Q: What surface does this nanobody cover on its target, an aralkylamine N-acetyltransferase from Panagrolaimidae?

The target sequence is: MADGEPFGEGLVIRKATDDDFQDILDFICEDFMINEPLTDALNGKRHEMEQLFIDLVKQGLSEPHLTYLVRSTNSNKVAALRLTGVLDRPHEPEELPHYESYTADVIAKLLSTLEHKTWDILPPNVSRLATWIIISVGKDFTRRGIAQKLVEYKLDEIKRAGCSGIVTEATASNSQKLFSKLGYTVLYEILHSDWKDKNDQVIFKCNDSTDRAQLNYISL

The starting nanobody is: QVQLVESGGGLVQAGGSLRLSCVVSGSDISRYDPGWYRQAPGKQRELVAAILVERSAIYVDSVKGRFTISKDNAKKTVYLQMNSLKPEDTADYFCNLTRGRFGTLNVWGQGTQVTVSS

In silico complex, binder last:
Amino acid sequence: MADGEPFGEGLVIRKATDDDFQDILDFICEDFMINEPLTDALNGKRHEMEQLFIDLVKQGLSEPHLTYLVRSTNSNKVAALRLTGVLDRPHEPEELPHYESYTADVIAKLLSTLEHKTWDILPPNVSRLATWIIISVGKDFTRRGIAQKLVEYKLDEIKRAGCSGIVTEATASNSQKLFSKLGYTVLYEILHSDWKDKNDQVIFKCNDSTDRAQLNYISL
Amino acid sequence: QVQLVESGGGLVQAGGSLRLSCVVSGSDISRYDPGWYRQAPGKQRELVAAILVERSAIYVDSVKGRFTISKDNAKKTVYLQMNSLKPEDTADYFCNLTRGRFGTLNVWGQGTQVTVSS
């Protein structure tokens, strides 16, 4: 039996631990990455993206431990992930990331650019936020309302961690629609048509309807 | 400027042990997430182990229970204790330091070779 609380038919949810690292990384690289519009637009491969996802999973497994994992009770397979981190208002300007792989590098730079706008836009009394690093529902478990249940799960715990709100970088049109429906505010957005490389070429030409990346926010 | 120098590699028989060290200069290590990676000939570099910010270590499944990552902030050194070595552990081993959620500082050593003979 998979450990955790019931989370819909045949599913359990529990807080992720260090022992889940490999399962989380594999889920991100083998399920989430395949359908994520930015990575898909660049035909990104696991070996190109893995270092970026390792860094994100490391943050999501750090204190105050707000990451949750949903598993099938029948197979113990990862069904969904809420990879959750905490952002504190920086005292110094933050640098942009650098990754050896082009694909990881341009994606990380887009996400970091959005994230840095958080503190330019929100008032000074906002000093700590939770962030949805990755919200993902496995291919075999979609269309059951799991994503919404995840982002609404145990928000009191997030408040107790000192977070006054939540921000997230929504890179897919479906997640943008979800957060809009849930009352998130778009603090900032970057149109893909405005995001170009050194040769003035648009970097992200997504295969779905996604045409922008958004910084979404909700107060708690 | 931050620099990393690995040492402790060598030739060892299967079932043996080695301890890798990574000495950091140019900064203290308390601000970083240290990790060890390896690259076998013809293969991609892969994570072996990392220390999470202010918490315990993570390991890939192939080394769990056999390898232990640790650090000594005072000596500015990161360690990898490798026990019960197998021929498939043969690789160049690299120390890595990162900072920030997107790896805004990502520094690598030059590597140390580990060869495990049967």
């Amino acid at each position: 039996m998979a450990d955790g609380e019931p989370f819909g038919e045949g599913l359990v949810i529990r807080k992720a631990t260090d022992d889940d690292f490999q399962d989380i990384l594999d889920f991100i690289c083998e399920d989430f990455m395949i359908n994520e519009p930015l990575t898909d637009a660049l035909n990104g491969k696991r070996h190109e993206m893995e270092q970026l996802f390792i860094d994100l999973v490391k943050q999501g497994l750090s204190e105050p431990h707000l990451t949750y994992l949903v598993r099938s009770t029948n197979s113990n397979k990862v069904a969904a992930l809420r990879l959750t981190g905490v952002l504190d208002r920086p005292h110094e300007p933050e640098e942009l990331p650098h990754y050896e792989s082009y694909t990881a590098d341009v994606i990380a730079k887009l996400l970091s650019t959005l994230e840095h706008k958080t503190w330019d836009i929100l008032p000074p009394n906002v000093s700590r936020l939770a962030t949805w690093i990755i919200i993902s529902v496995g291919k075999d478990f979609t269309r059951r309302g799991i994503a919404q249940k995840l982002v609404e799960y145990k928000l009191d715990e997030i408040k107790r961690a000192g977070c006054s709100g939540i921000v997230t970088e929504a890179t897919a049109s479906n997640s943008q629609k979800l957060f809009s429906k849930l009352g998130y505010t778009v603090l900032y957005e970057i149109l893909h048509s405005d995001w170009k490389d050194k040769n003035d070429q648009v970097i992200f030409k997504c295969n779905d309807s996604t045409d922008r990346a958004q910084l979404n926010y909700i107060s708690l | 400027q931050v620099q990393l120098v690995e040492s402790g590699g060598g030739l060892v028989q299967a079932g043996g042990s080695l301890r890798l060290s990574c000495v950091v200069s140019g900064s203290d290590i308390s601000r970083y997430d240290p990790g060890w990676y390896r690259q076998a000939p013809g293969k991609q570099r892969e994570l072996v182990a990392a220390i999470l910010v202010e918490r315990s270590a993570i390991y890939v499944d192939s080394v769990k229970g056999r390898f232990t990552i640790s650090k000594d902030n005072a000596k500015k050194t990161v360690y990898l204790q490798m026990n019960s070595l197998k021929p498939e552990d043969t690789a160049d081993y690299f120390c890595n330091l990162t900072r920030g959620r997107f790896g805004t500082l990502n520094v690598w050593g030059q590597g140390t070779q580990v060869t495990v003979s049967s």

A: It covers a largely helical face. CDR2 and framework residues lie against target D18, F21 and the stretch from H47 to H65, while CDR3 reaches target P97, Y99, L111, E115 and E169. Numbering is sequential along each chain, not an antibody scheme. All structures and effects on binding here are computed estimates, not measurements.

Q: What does the step R55L/R101S do to the binder?

A: R55 in CDR2 forms a salt bridge with target D18 and hydrogen bonds with L61 and H65. R101 in CDR3 pairs with target E115 and E169. Predicted affinity is far lower, and no reliable pose emerges. Lost charge pairing may be responsible, but neither mutation can be blamed alone.

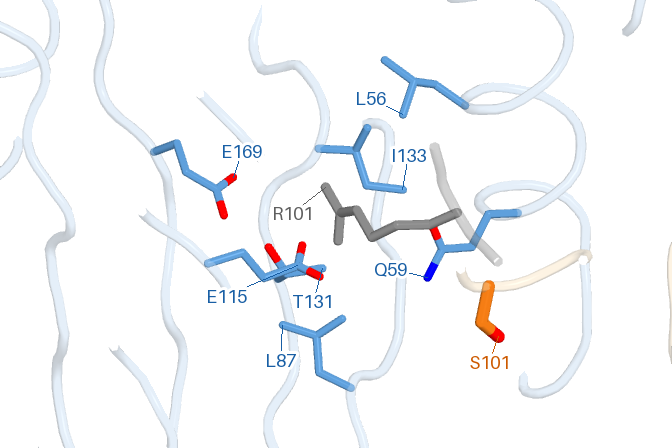
R101S is overlaid on the earlier pose near target Q59, E115 and E169, with the old side chain gray, the new one orange and target residues blue. Here and below, any dashes link polar atoms that lie close in one sampled model; a bond that most other predictions lack is treated as absent in the text.

Q: And R55G by itself?

A: This removes the same arginine from target D18, L61, S62 and H65. It is predicted to be beneficial and becomes the current lead. G55 makes no lasting contact, but binder E54 now rests against target E63, and binder D61 gains a backbone hydrogen bond to target Q22. Glycine may let the loop settle differently.

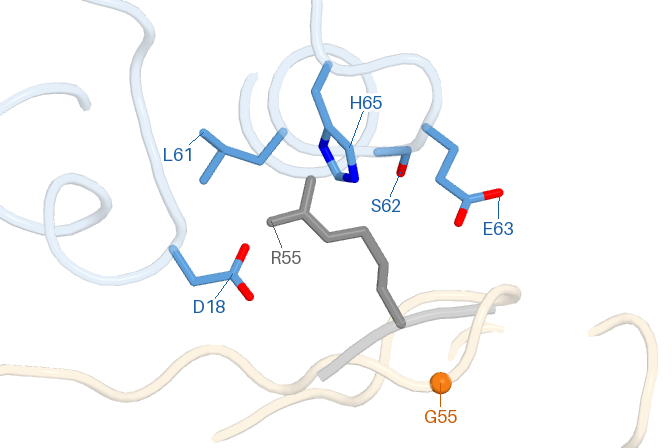
R55G is shown with target D18, L61, S62, E63 and H65.

Q: What about I58L, further along CDR2?

A: I58 lies against target D18, F21 and K58. The mutation is predicted to be neutral and is not kept. Leucine retains those neighbors and adds target L61, so the two similarly sized hydrophobic side chains seem interchangeable here.

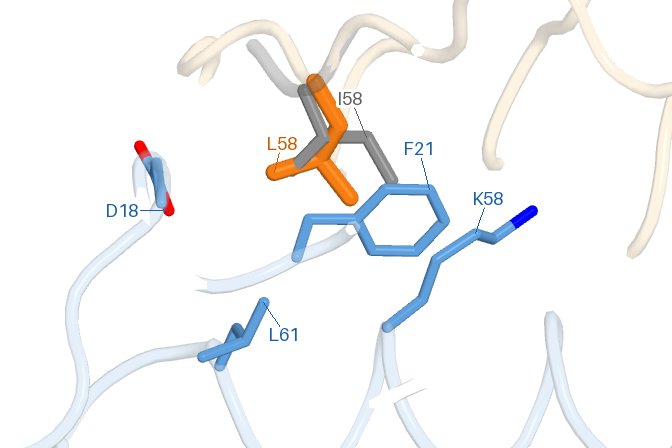
I58L is shown with target D18, F21, K58 and L61.

Q: How does P34A/I58L compare?

A: P34 in CDR1 has no stable target contact, and I58 sits as before. The pair ranks higher and joins R55G in the current lead. A34 also stays off the target, L58 touches target D18, F21 and L61, and binder R45 loses its salt bridge to target E100. Since I58L alone is neutral, P34A seems to matter, perhaps by relaxing the backbone, though it may need the leucine.

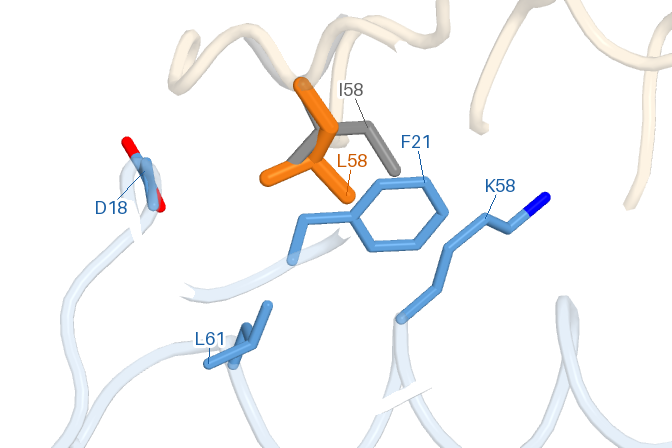
I58L is shown in the double mutant with target D18, F21, K58 and L61.

Q: What if G55R restores the arginine?

A: G55 has no regular partner on the target. Predicted affinity is about unchanged, so glycine stays. The arginine does not regain its original contacts, although binder R101 adds a hydrogen bond to target T131. Glycine's earlier advantage apparently depends on the surrounding sequence.

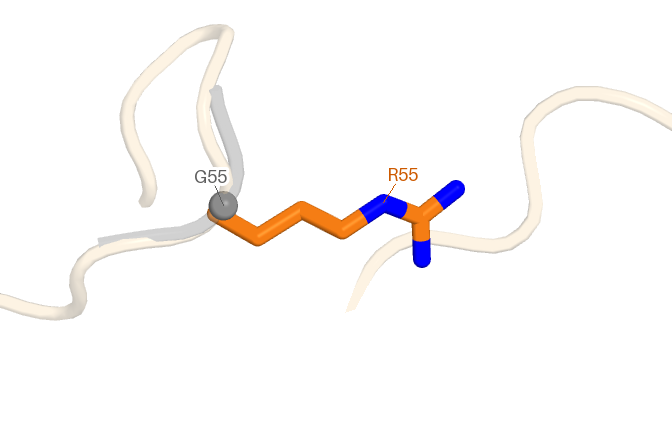
G55R is shown, with no target residue near enough to draw.

Q: How does the charge reversal E54R fare?

A: E54 in CDR2 touches target S62 and E63 and hydrogen bonds to the E63 backbone. The variant ranks level with the current lead and is set aside. R54 bonds to target E63 backbone to backbone, which needs no particular side chain. It also approaches target R128, whose like charge may offset any benefit.

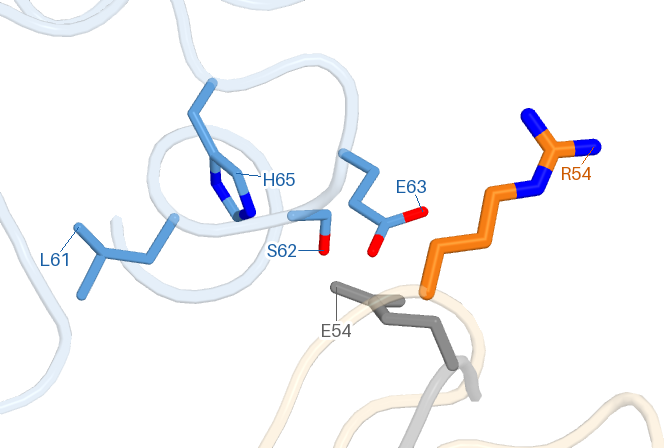
E54R is shown with target L61, S62, E63 and H65.

Q: What happens with L52R/R101K?

A: Binder L52 in CDR2 leans on target K58, while R101 hydrogen bonds to target Q59 and pairs with E115 and E169. Together the mutations are predicted to be neutral, and neither is kept. R52 forms a salt bridge with target D18. K101 loses the hydrogen bond but retains both acidic partners, suggesting lysine can supply the charge, though opposing effects could be cancelling.

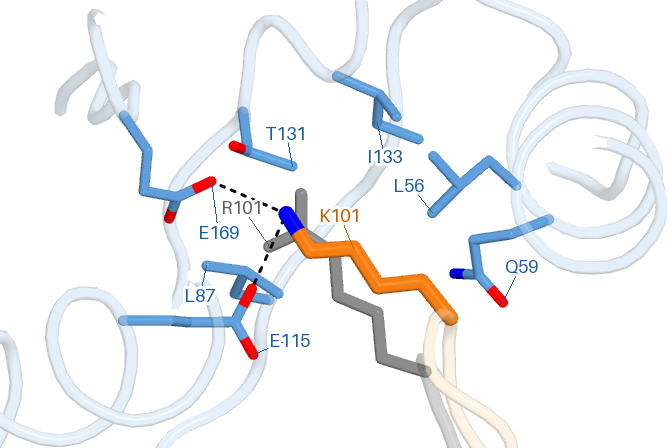
R101K is shown with target L56, Q59, E115 and E169.

Q: What does S56K do in CDR2?

A: S56 only grazes target D18. The mutation is expected neither to help nor to hurt, and serine stays. Lysine touches target D18, hydrogen bonds to the L61 backbone and pairs with E63. The cost of desolvating and ordering a flexible side chain may cancel these gains.

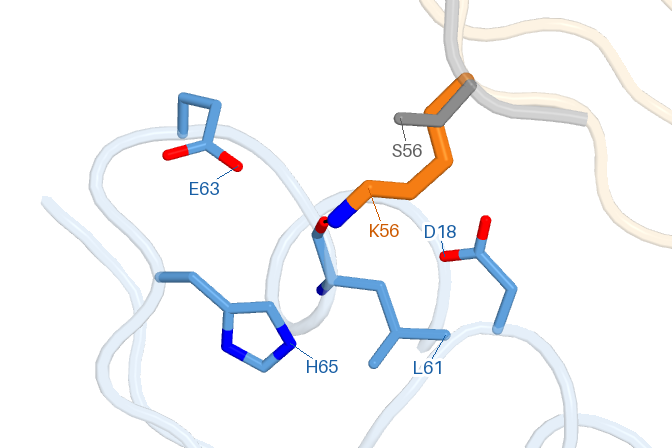
S56K is shown with target D18, L61, E63 and H65.

Q: And S56A?

A: This takes the hydroxyl from the serine skimming target D18. Predicted affinity hardly moves, leaving the current lead in place. Alanine makes similarly faint contact, so the hydroxyl appears dispensable.

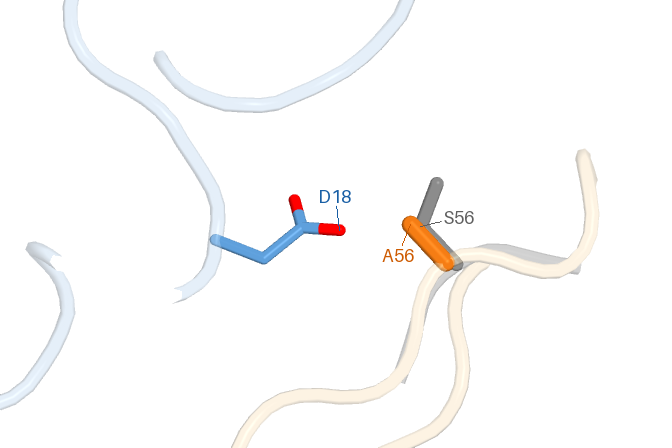
S56A is shown beside target D18.

Q: What about its neighbor, with A57F?

A: A57 also just brushes target D18. The mutation is predicted to diminish binding sharply. Phenylalanine finds no new partner, while binder L58 loses target L61 and binder D61 loses its hydrogen bond to target Q22. The ring may displace this stretch of the nanobody.

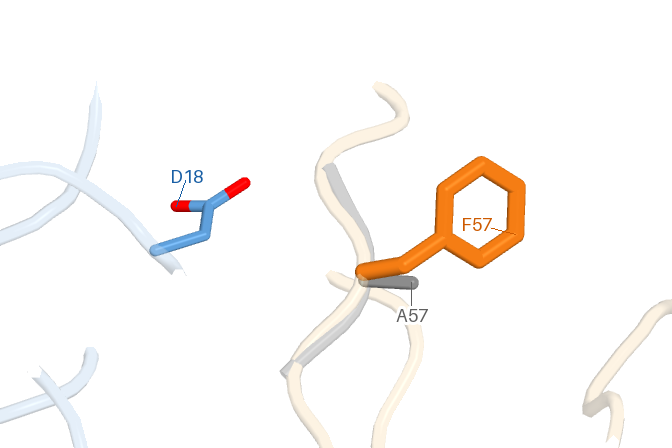
A57F is shown beside target D18.

Q: What follows from shortening the acid with E54D?

A: E54 rests on target S62 and E63, bonding to the latter's backbone. The step is predicted to be neutral and is not adopted. Aspartate preserves that bond but lies near the negative charge of target E63. Side-chain length seems to matter little here.

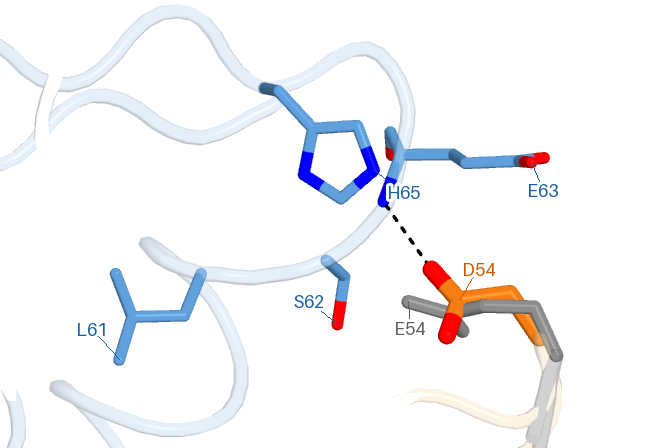
E54D is shown with target L61, S62, E63 and H65.

Q: And removing that charge with E54S?

A: The same contacts with target S62 and E63 are involved. The variant ranks about the same, so glutamate remains. Serine scarcely reaches target E63, while binder S56 gains a hydrogen bond to target D18. With acidic, basic and neutral residues all tolerated, position 54 probably contributes little.

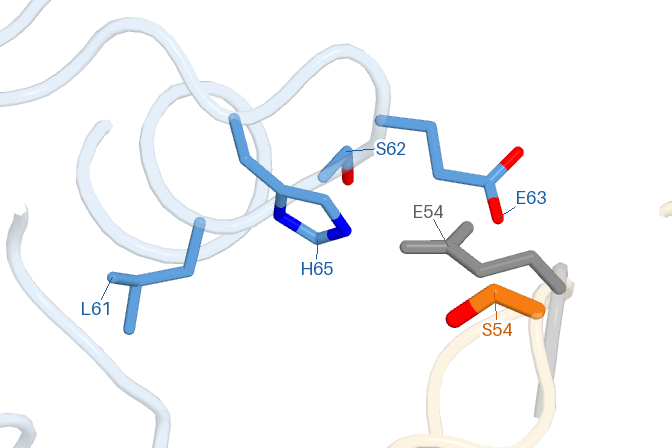
E54S is shown with target L61, S62, E63 and H65.

Q: What is the effect of A57K/L58F?

A: A57 lies at the edge of target D18, and L58 sits against target D18, F21 and L61. The pair is predicted to be strongly deleterious. K57 gains nothing, F58 adds target K58, and binder D61 again loses its bond to target Q22. Crowding is plausible, but either mutation could be the cause.

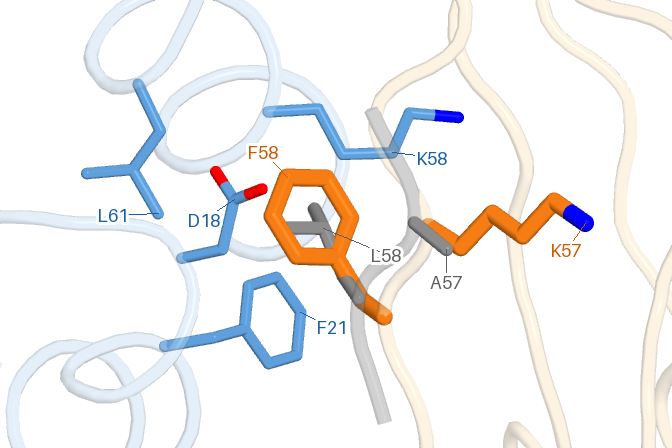
L58F, made together with A57K, is shown with target D18, F21, K58 and L61.

Q: What does G103A do in CDR3?

A: G103 lightly touches target D55 and Y99. The mutation is predicted to boost binding and is carried into the current lead. Alanine's contacts are just as light, so they do not explain the result. Its methyl group may restrict the loop to a suitable shape.

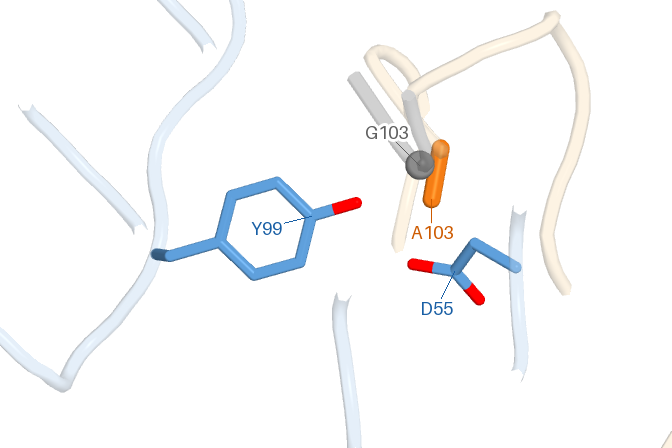
G103A is shown with target D55 and Y99.

Q: And T104I, next door?

A: T104 rests against target P97. Predicted affinity is lower with isoleucine, which only skims target E95 and P97. Binder F102 loses its backbone hydrogen bond to target Y99, and binder A103 makes one instead. The larger, nonpolar side chain probably shifts the loop.

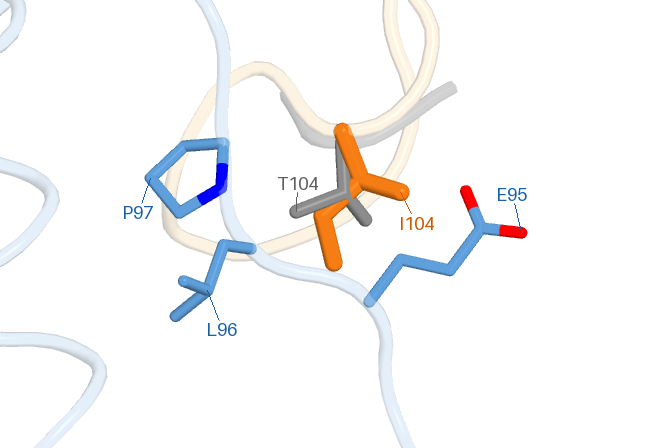
T104I is shown with target E95, L96 and P97.

Q: How does R101I fare?

A: R101 bonds to target Q59 and pairs with E115 and E169. This mutation is expected to hurt. Isoleucine touches target Q59 and L87 but cannot form the salt bridges or the side-chain hydrogen bond. Hydrophobic contact seems a poor substitute for positive charge beside these glutamates.

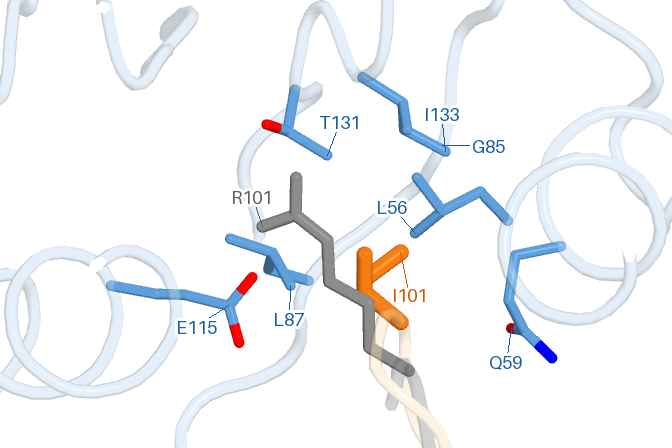
R101I is shown with target L56, Q59, L87 and E115.

Q: What about L58Y?

A: L58 nestles against target D18, F21 and L61. Tyrosine ranks far lower. It retains only target F21, and the binder's L52, D61 and T104 lose their respective contacts with target L61, Q22 and P97. An aromatic ring may be too bulky here, unsettling the wider interface.

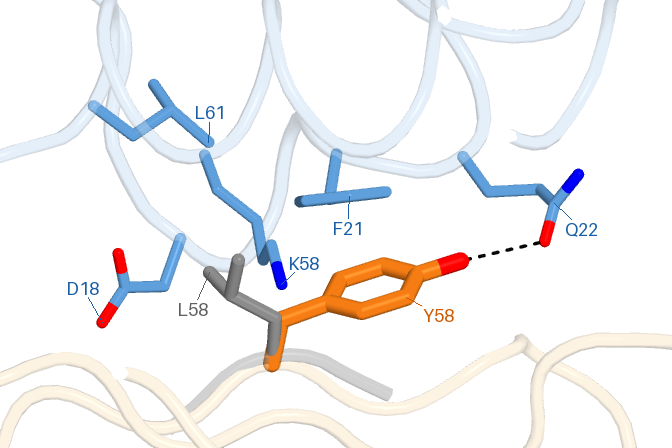
L58Y is shown with target D18, F21, Q22, K58 and L61.

Q: What does T98L do?

A: T98 in CDR3 hydrogen bonds to target K58. The mutation is predicted to be severely deleterious. No dependable pose remains to inspect, but leucine lacks the hydroxyl and takes more room, and either difference could matter.

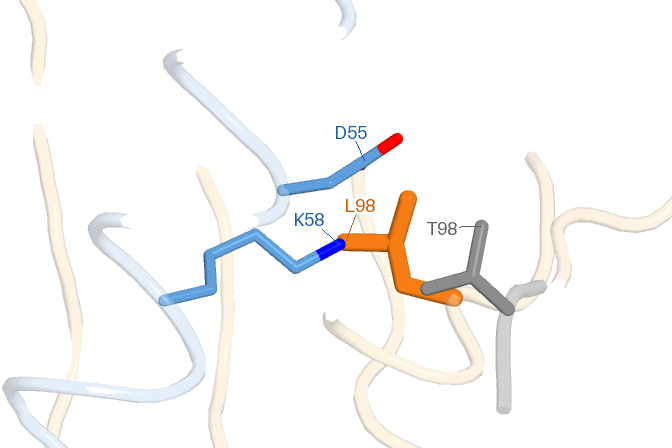
T98L is overlaid on the earlier pose near target D55 and K58.

Q: Which design is best overall?

A: The one carrying P34A/R55G/I58L/G103A ranks far higher than the start and has a confidently predicted interface.

Its sequence is: QVQLVESGGGLVQAGGSLRLSCVVSGSDISRYDAGWYRQAPGKQRELVAAILVEGSALYVDSVKGRFTISKDNAKKTVYLQMNSLKPEDTADYFCNLTRGRFATLNVWGQGTQVTVSS

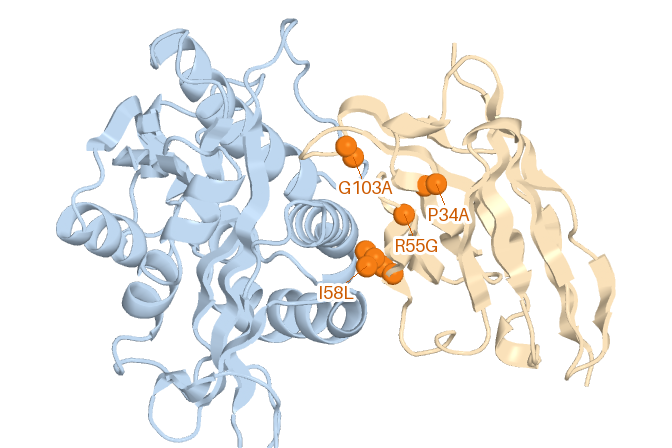
The final complex is shown with the target pale blue, the binder pale orange and side chains differing from the start as orange spheres.

Q: What does this target want from a binder?

A: In CDR3, the predictions favor a positive side chain at 101 facing target E115 and E169, threonine at 98 bonding to target K58, and threonine at 104 against target P97. Binder F102 sits among target L52, L56, P97 and L111, although it is never varied. Neither are framework Y37, L47, D61 and K64, which meet target Q51, F21, Q22 and D19 respectively.

In CDR2, they favor a medium aliphatic residue at 58 against target F21 and a small one at 57, while 54 and 56 are tolerant. The predicted gains come with alanine at 34 and 103 and, depending on context, glycine at 55, all with little or no target contact. The predictions disfavor aromatic bulk at 57 or 58, larger hydrophobic replacements for the two threonines, and loss of the charge at 101.